# Shaping an antibody interface against a nucleotidyltransferase domain

The starting design is an antibody Fv modelled against a polymerase beta nucleotidyltransferase domain-containing protein, where it sits across a strand and neighbouring loops.

Target: MSLPDKNRFGLTARDMQTLREIFDQYPEVKTVVVFGSRAKGTFAAGSDIDLAIMDRLKSEDVIRRIKSALDDSTLPYFVDLVGYHFLQDAAFKEHIDRVGVDLFCRGN

Starting design: VH: QVQLVQSGAEVKKPGASVKVSCKAFGYTDTINQYHWVRQAPGQGLEWVGWIFFFTERTNYAQKFQGRVTMTRDTSISTAYMELSRLRSDDTAVYYCARENALLIGEFIWGQGTMVTVSS VL: DIQMTQSPSSVSASVGDRVTIACRASESISYFLNWYQQRPGKAPQLLIYAPSSLQSGVPSRFSGSGSGTDFTLTINSLQPEDFATYYCQQGLFPILTFGGGTKLEIK

Backbone model:
Amino acid sequence: MSLPDKNRFGLTARDMQTLREIFDQYPEVKTVVVFGSRAKGTFAAGSDIDLAIMDRLKSEDVIRRIKSALDDSTLPYFVDLVGYHFLQDAAFKEHIDRVGVDLFCRGN
Amino acid sequence: QVQLVQSGAEVKKPGASVKVSCKAFGYTDTINQYHWVRQAPGQGLEWVGWIFFFTERTNYAQKFQGRVTMTRDTSISTAYMELSRLRSDDTAVYYCARENALLIGEFIWGQGTMVTVSS
Amino acid sequence: DIQMTQSPSSVSASVGDRVTIACRASESISYFLNWYQQRPGKAPQLLIYAPSSLQSGVPSRFSGSGSGTDFTLTINSLQPEDFATYYCQQGLFPILTFGGGTKLEIK
Repeated sequence: MSLPDKNRFGLTARDMQTLREIFDQYPEVKTVVVFGSRAKGTFAAGSDIDLAIMDRLKSEDVIRRIKSALDDSTLPYFVDLVGYHFLQDAAFKEHIDRVGVDLFCRGN
Repeated sequence: QVQLVQSGAEVKKPGASVKVSCKAFGYTDTINQYHWVRQAPGQGLEWVGWIFFFTERTNYAQKFQGRVTMTRDTSISTAYMELSRLRSDDTAVYYCARENALLIGEFIWGQGTMVTVSS
Repeated sequence: DIQMTQSPSSVSASVGDRVTIACRASESISYFLNWYQQRPGKAPQLLIYAPSSLQSGVPSRFSGSGSGTDFTLTINSLQPEDFATYYCQQGLFPILTFGGGTKLEIK
């Protein structure tokens, strides 16, 4: 399979712009990584987008608001959005640490 | 138009450490992954590890775990690789290579740094 | 770790020849296969990515094919500047692995 119009995650420039525009609206979010199949390159055409917010957030409220914004967007994929520092499972955190690819970074 | 310029050749004794730098000129975006790749004389290419430039997140090849440290200085657009407890089979040219983490096919190499380890 | 087996290790050919170089991955790497050209004393340069896409500035006599585990680099009508070493490389995150290289020598 060749994806010359899509990035390493199998996402178009338009898909990436949608993600960036949504994350830009939340100043407390400075680092988002892709994990799971899209980070590993093992995704299928309709695979979910697995994202982790790496910032230490005061509460999960911002995660819920971002997930709602993503669900309401034109993005044609389901986004599984988690907060890294709210995760209880050490193996899940280790997976994100090992395979996470930076997707969104805000310099300040 | 991005160019990577690496630090100069090094001669080291076994047991020492070496730190190689890789400075980027003509920088155009914020999400970059630097790879370090080495090549012993007359041999093939061997991946050492990568570092995400902004977040400093790293991953090292298992062979180098515990001996390699990759860092960076965002203020001078420079990535570093330090290899400790050197031995003669670490003699190689060490390359940095920069990839846009989001795009396929954007890969730029530095000129290489010769590290010679001899007693 | 994914192992990359490249064959042949060397090949002797003349200007104008067609040369084919093979690369096999120990498990599926999808489309994350690159080809590099390395001239003596120089850094490697990306030639082909996403196994069939030519990097900007690469002549059309170069082509890549394959998917999954079996990949091929083909050079049609060899030119003097093509005598170099060629490496395949898998980029299936989170690690990178290179093939052993194929040295293309002038006959």

Numbering is sequential along each chain. Heavy-chain Ile31, Phe52 and Phe54 cover the target from Val101 to Gly107, while heavy-chain Thr55 and Arg57 bond to target Asp102. CDR-H3 lies against the target's Arg8 loop, and the light chain reaches around target Gly41 and Val99. All structures and binding effects here are computed estimates that await experimental testing.

## 1. Heavy-chain R57F and I104D

The R57F/I104D mutant looks like a large step backward in predicted binding, so the starting design remains our template, the best design so far. No reliable pose emerges. Phenylalanine cannot keep Arg57's salt bridge to target Asp102, and aspartate replaces a hydrophobic contact with target Asn7 and Arg8. Either change might be responsible.

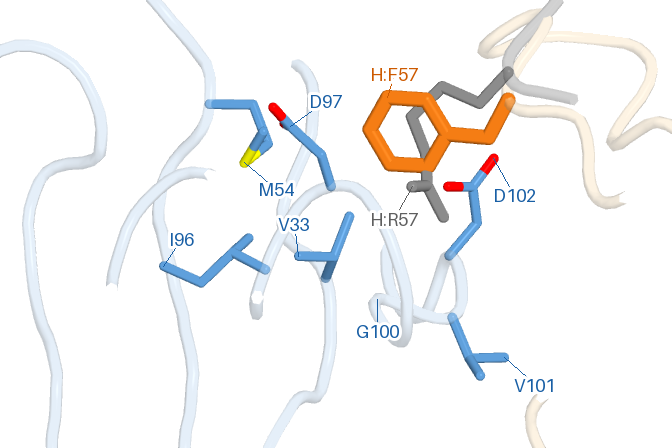
Heavy-chain R57F overlaid on the earlier pose, with the old side chain gray, the new one orange and target residues, including Gly100 and Asp102, blue. Throughout, dashed lines are the polar contacts of just the one model drawn; the discussion ignores those that don't recur across predictions.

## 2. Heavy-chain F52T and I104L

Compared with the template, the F52T/I104L variant is predicted to bind better, and both mutations carry forward. Leu104 adds target Lys6 to the Asn7 and Arg8 contacts. Where Phe52 covered target Val101 and Asp102, Thr52 only grazes Asp102.

Heavy-chain Trp50 now meets target Val101, and the backbones of heavy-chain Phe54 and Thr55 hydrogen-bond to Asp102, although heavy-chain Arg57 loses its salt bridge there. The smaller threonine may let CDR-H2 settle differently.

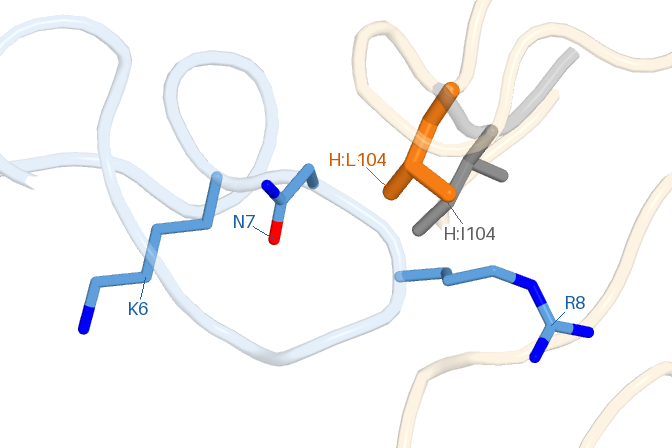
Heavy-chain I104L beside target Lys6, Asn7 and Arg8.

## 3. Heavy-chain T52G, F53D and L103I

With T52G, F53D and L103I, predicted affinity decreases. Gly52 still grazes target Asp102, Asp53 bonds to it through its backbone, and Ile103 loses a faint contact with target Asn7. The pose shifts, and heavy-chain Ile31 leaves target Asp102 through Phe104 as heavy-chain Asn32 moves in. The new hydrogen bonds may not repay that lost packing.

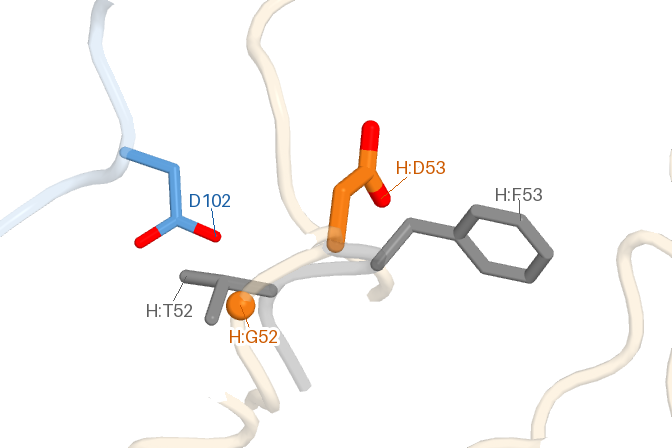
Heavy-chain T52G and F53D beside target Asp102.

## 4. Heavy-chain N59S and light-chain F32T

Honestly, the N59S/F32T mutant looks like a step backward in the modelling. Phe32 spans target Arg8, Gly41 and Phe43, whereas Thr32 reaches only Gly41. Ser59 loses a marginal contact with target Arg98, and heavy-chain Ala101 loses its backbone bond to target Arg8. Threonine may be too small to bridge the two target loops.

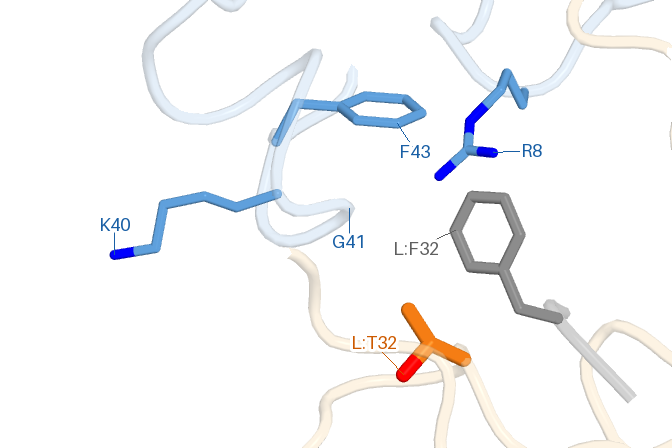
Light-chain F32T with target Arg8, Gly41 and Phe43.

## 5. Heavy-chain A101L, light-chain S30N and Y31I

Against the template, this candidate's computed binding is judged far better, and all three mutations are kept. Leu101 retains alanine's backbone bond to target Arg8 and its packing against Arg8 and Phe9, while also reaching target Val101. Asn30 hydrogen-bonds to the target Gly41 backbone, where serine had no stable contact. Ile31, like tyrosine, rests on target Leu3. Extra hydrophobic coverage and a new polar anchor may both contribute.

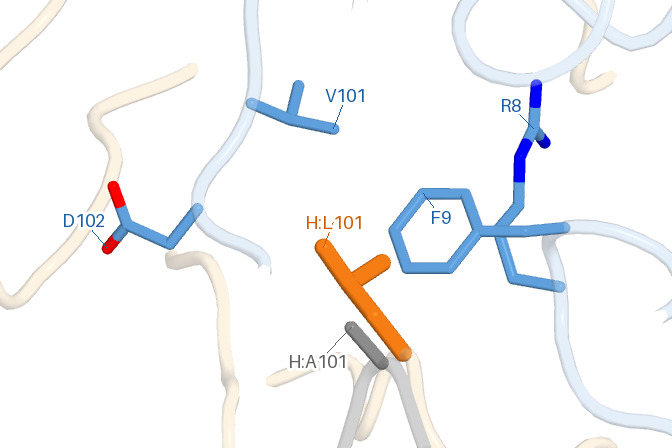
Heavy-chain A101L with target Arg8, Phe9 and Val101.

## 6. Light-chain P94Y

With P94Y, affinity is expected to decrease. Pro94 lies against target Arg98 and Val99, but tyrosine leaves that helix and merely brushes target Arg8, Ala39 and Lys40. Hydrogen bonds from heavy-chain Asn59 and light-chain Asn30 also disappear. Compact, rigid proline probably helps CDR-L3 fit.

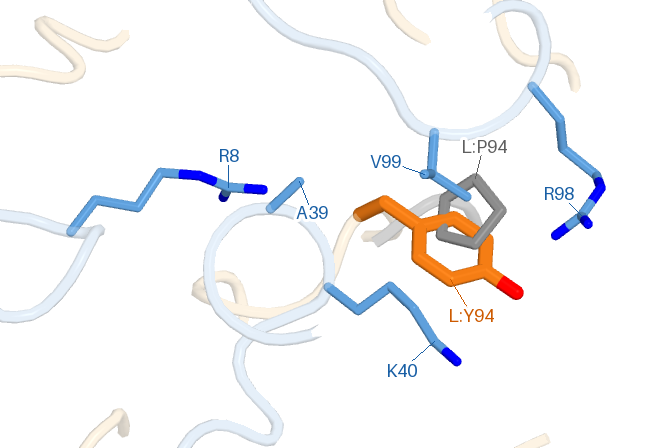
Light-chain P94Y with target Arg8, Lys40, Arg98 and Val99.

## 7. Heavy-chain E106D, light-chain F93D and P94G

This triple mutant looks like a setback for predicted binding. Phe93 contacts target Arg8, Ala39, Lys40 and Val101; Asp93 trades all this for a backbone hydrogen bond to target Arg98. Gly94 only skims the helix that proline covered. Heavy-chain position 106 makes no lasting contact either way, so suspicion falls on the light-chain pair.

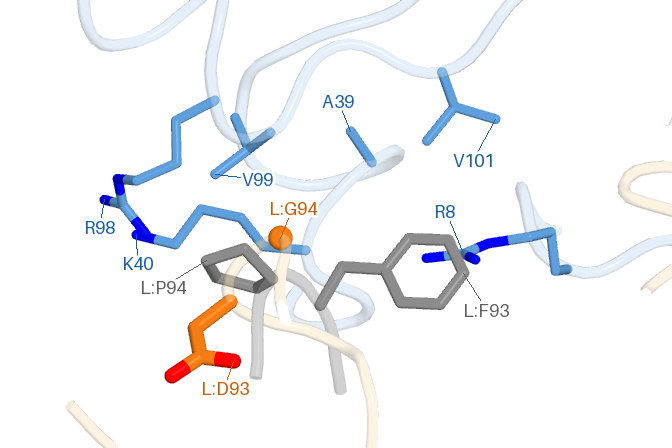
Light-chain F93D and P94G with target Lys40, Arg98, Val99 and Val101.

## 8. Heavy-chain R57W

Set against the template, the R57W variant is predicted to bind far worse. Arg57 by now forms a salt bridge with target Asp97. Tryptophan spreads over target Val33, Met54, Ile96, Asp97 and Gly100 but cannot pair charges, and light-chain Pro94 loses its helix contacts. Broader packing apparently cannot replace arginine's polar interactions.

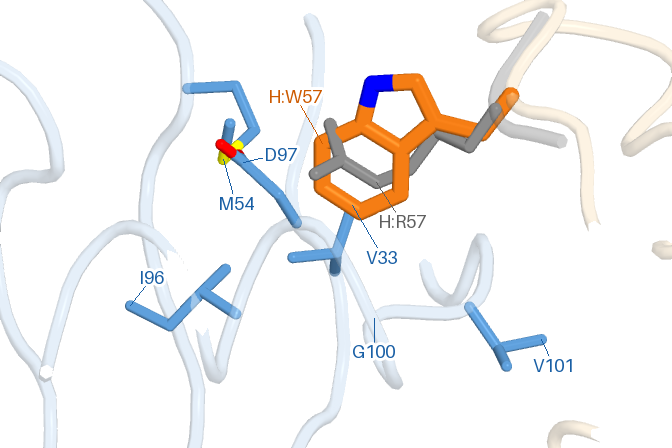
Heavy-chain R57W with target Val33, Met54, Ile96 and Asp97.

## 9. Heavy-chain F54I and R57K, light-chain F93E

With F54I, R57K and F93E, predicted affinity falls sharply. Ile54 keeps target Cys105 but loses the backbone bond to Asp102. Lys57 bonds to the backbones of target Asp97 and Gly100 without the salt bridge. Glu93 hardly reaches target Arg8 and Lys40, where the ring packed. The blame cannot be divided among them.

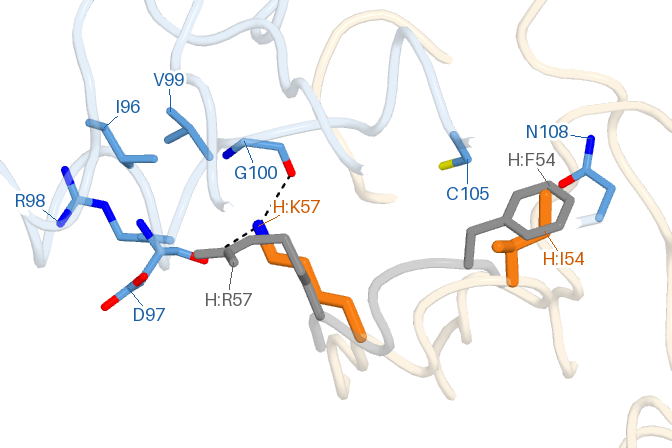
Heavy-chain R57K and F54I with target Asp97, Gly100 and Cys105.

## 10. Heavy-chain F53Y and R57K

The F53Y/R57K mutant looks like a step backward in computed affinity. Either ring at position 53 only grazes target Asp102. Lys57 lies along target Asp97 to Val99 and bonds to the backbone, again without the salt bridge, while light-chain Pro94 loses its packing. This suggests that arginine's reach and shape matter beyond its charge.

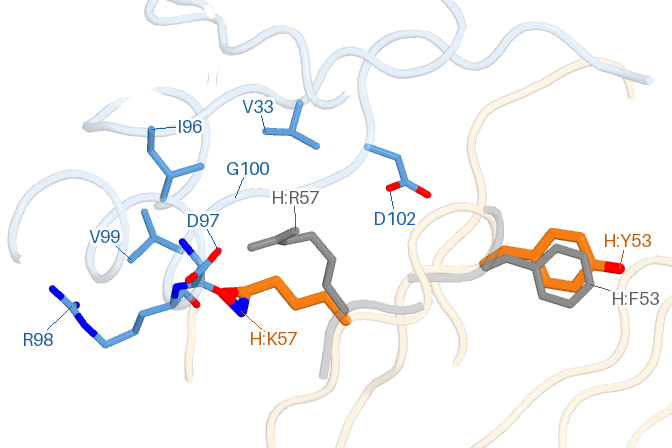
Heavy-chain R57K and F53Y with target Asp97, Arg98 and Asp102.

## 11. Light-chain L92I

Weighed against the template, L92I is predicted to bind better and becomes the new template. Both side chains rest on target Gly41 and Thr42, so the contacts do not explain the gain.

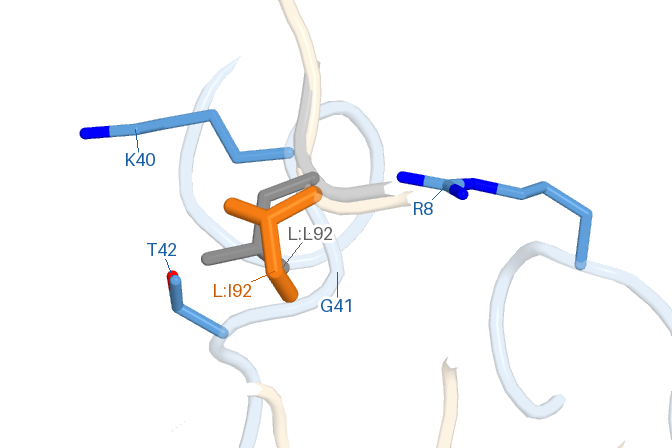
Light-chain L92I beside target Gly41 and Thr42.

## 12. Heavy-chain I31R and L104I

Given I31R and L104I, affinity is expected to drop. Arg31 keeps isoleucine's contacts with target Asp102 and Leu103 and adds a hydrogen bond to the Leu103 backbone, but it approaches target Arg20. Position 104 still covers target Asn7 and Arg8, which makes repulsion between the arginines a plausible cause.

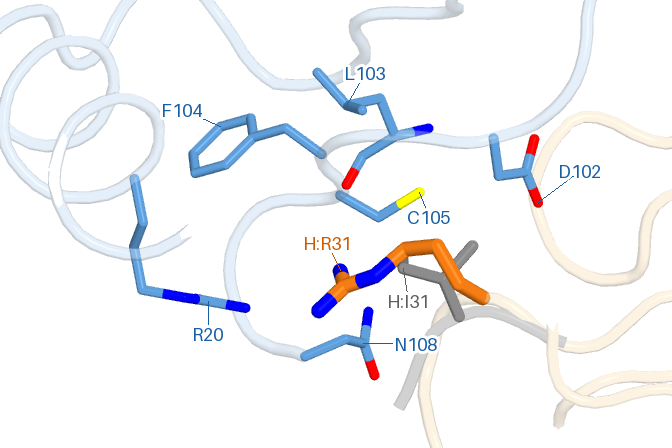
Heavy-chain I31R with target Arg20, Asp102 and Leu103.

## 13. Heavy-chain I31K and F54D, light-chain F93T

Honestly, this candidate looks like a major setback in predicted binding, and it cannot be placed reliably. In the template, Ile31 and Phe54 cover the target's Asp102 strand, while Phe93 meets target Arg8, Lys40 and Val101. Making all three charged or polar probably removes too much hydrophobic surface.

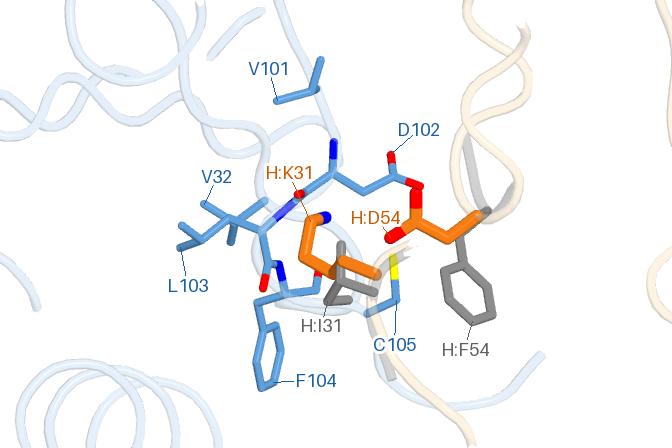
Heavy-chain I31K and F54D overlaid on the earlier pose, with target Asp102, Leu103 and Cys105.

## 14. Light-chain F93D

Tested alone against the template, F93D gives far worse computed binding. Aspartate loses the ring's packing against target Arg8, Lys40 and Val101, along with the backbone bond to Lys40, which it now just brushes. Heavy-chain Trp50 and Thr52 also leave target Val101. Salt bridges gained elsewhere do not compensate, suggesting that the ring helps seat both chains.

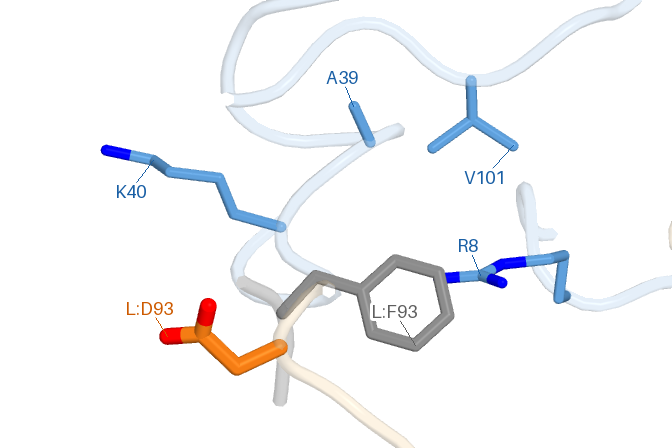
Light-chain F93D with target Arg8, Lys40 and Val101.

## 15. Heavy-chain T52S and R57K, light-chain P94L

With T52S, R57K and P94L, modelled affinity decreases. Ser52 lacks threonine's methyl group and loses target Val101. Lys57 bonds to the target backbone but again misses the Asp97 salt bridge, while Leu94 keeps proline's contact with target Val99. CDR-H2 also loses its backbone bonds to target Asp102, so that loop is the likelier source of the decline.

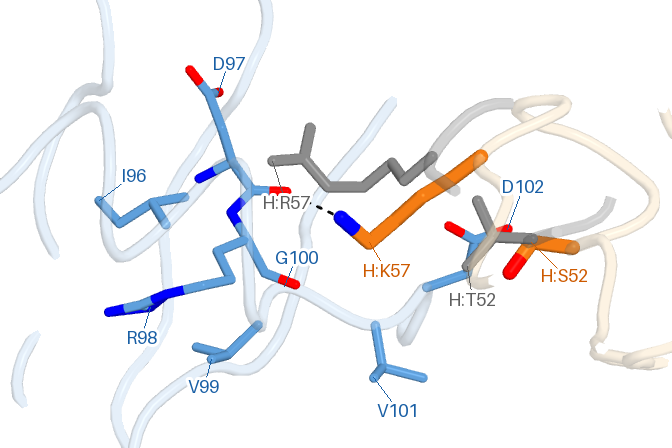
Heavy-chain R57K and T52S with target Asp97, Val101 and Asp102.

## 16. Heavy-chain T52V and light-chain F93W

The T52V/F93W mutant looks like a large step backward in the predictions. Position 52 moves from target Val101 to Asp102. Trp93 retains target Arg8 and Val101 but exchanges the Lys40 backbone bond for one to Val99. CDR-H2 again loses its backbone bonds to target Asp102. Even conservative mutations seem able to upset this fit, though neither is tested alone.

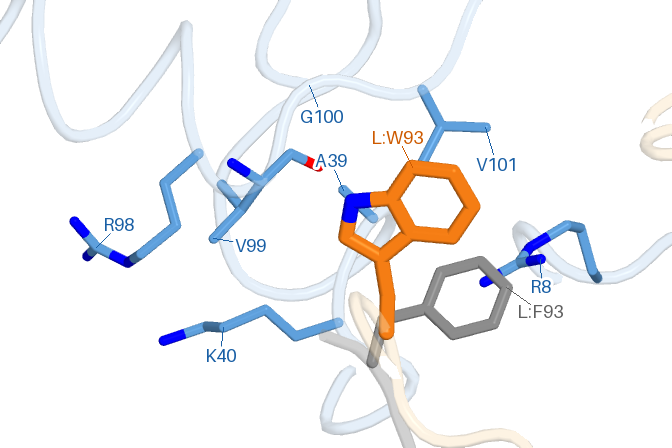
Light-chain F93W with target Arg8, Lys40, Val99 and Val101.

## What the predictions favor

Candidate 11 is the best overall, with a confidently modelled interface and far better predicted binding than the start. It carries heavy-chain F52T, A101L and I104L, and light-chain S30N, Y31I and L92I.

Final design: VH: QVQLVQSGAEVKKPGASVKVSCKAFGYTDTINQYHWVRQAPGQGLEWVGWITFFTERTNYAQKFQGRVTMTRDTSISTAYMELSRLRSDDTAVYYCARENLLLLGEFIWGQGTMVTVSS VL: DIQMTQSPSSVSASVGDRVTIACRASESINIFLNWYQQRPGKAPQLLIYAPSSLQSGVPSRFSGSGSGTDFTLTINSLQPEDFATYYCQQGIFPILTFGGGTKLEIK

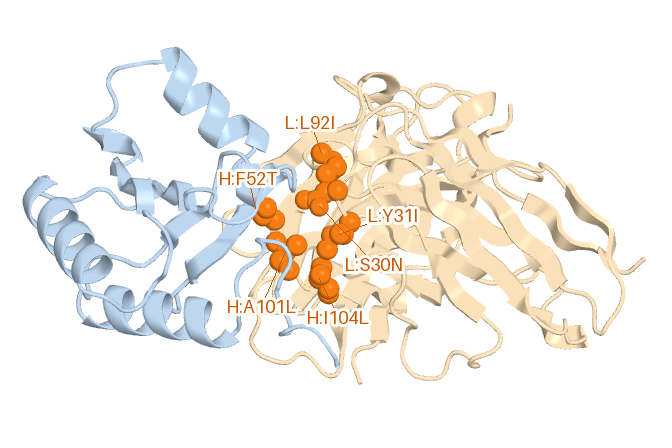
The final complex, with the target pale blue, the binder pale orange and side chains that differ from the start as orange spheres.

Single mutations give the clearest lessons. The predictions favor heavy-chain Arg57 paired with target Asp97, and light-chain Phe93 among target Arg8, Lys40 and Val101. Beside that ring, they prefer branched light-chain Ile92 against the target's Gly41 loop and compact light-chain Pro94 against target Val99.

Combined mutations suggest the rest. In the heavy chain, small Thr52 accompanies CDR-H2 backbone bonds to target Asp102, hydrophobic Ile31 and Phe54 cover that strand, and Leu101 and Leu104 cover the target's Arg8 loop. In the light chain, aromatic Phe32 bridges two target loops, and polar Asn30 bonds to target backbone.

The predictions disfavor replacing heavy-chain Arg57, even with lysine, trading the packed rings for small polar or acidic side chains, and, more tentatively, placing positive charge near target Arg20.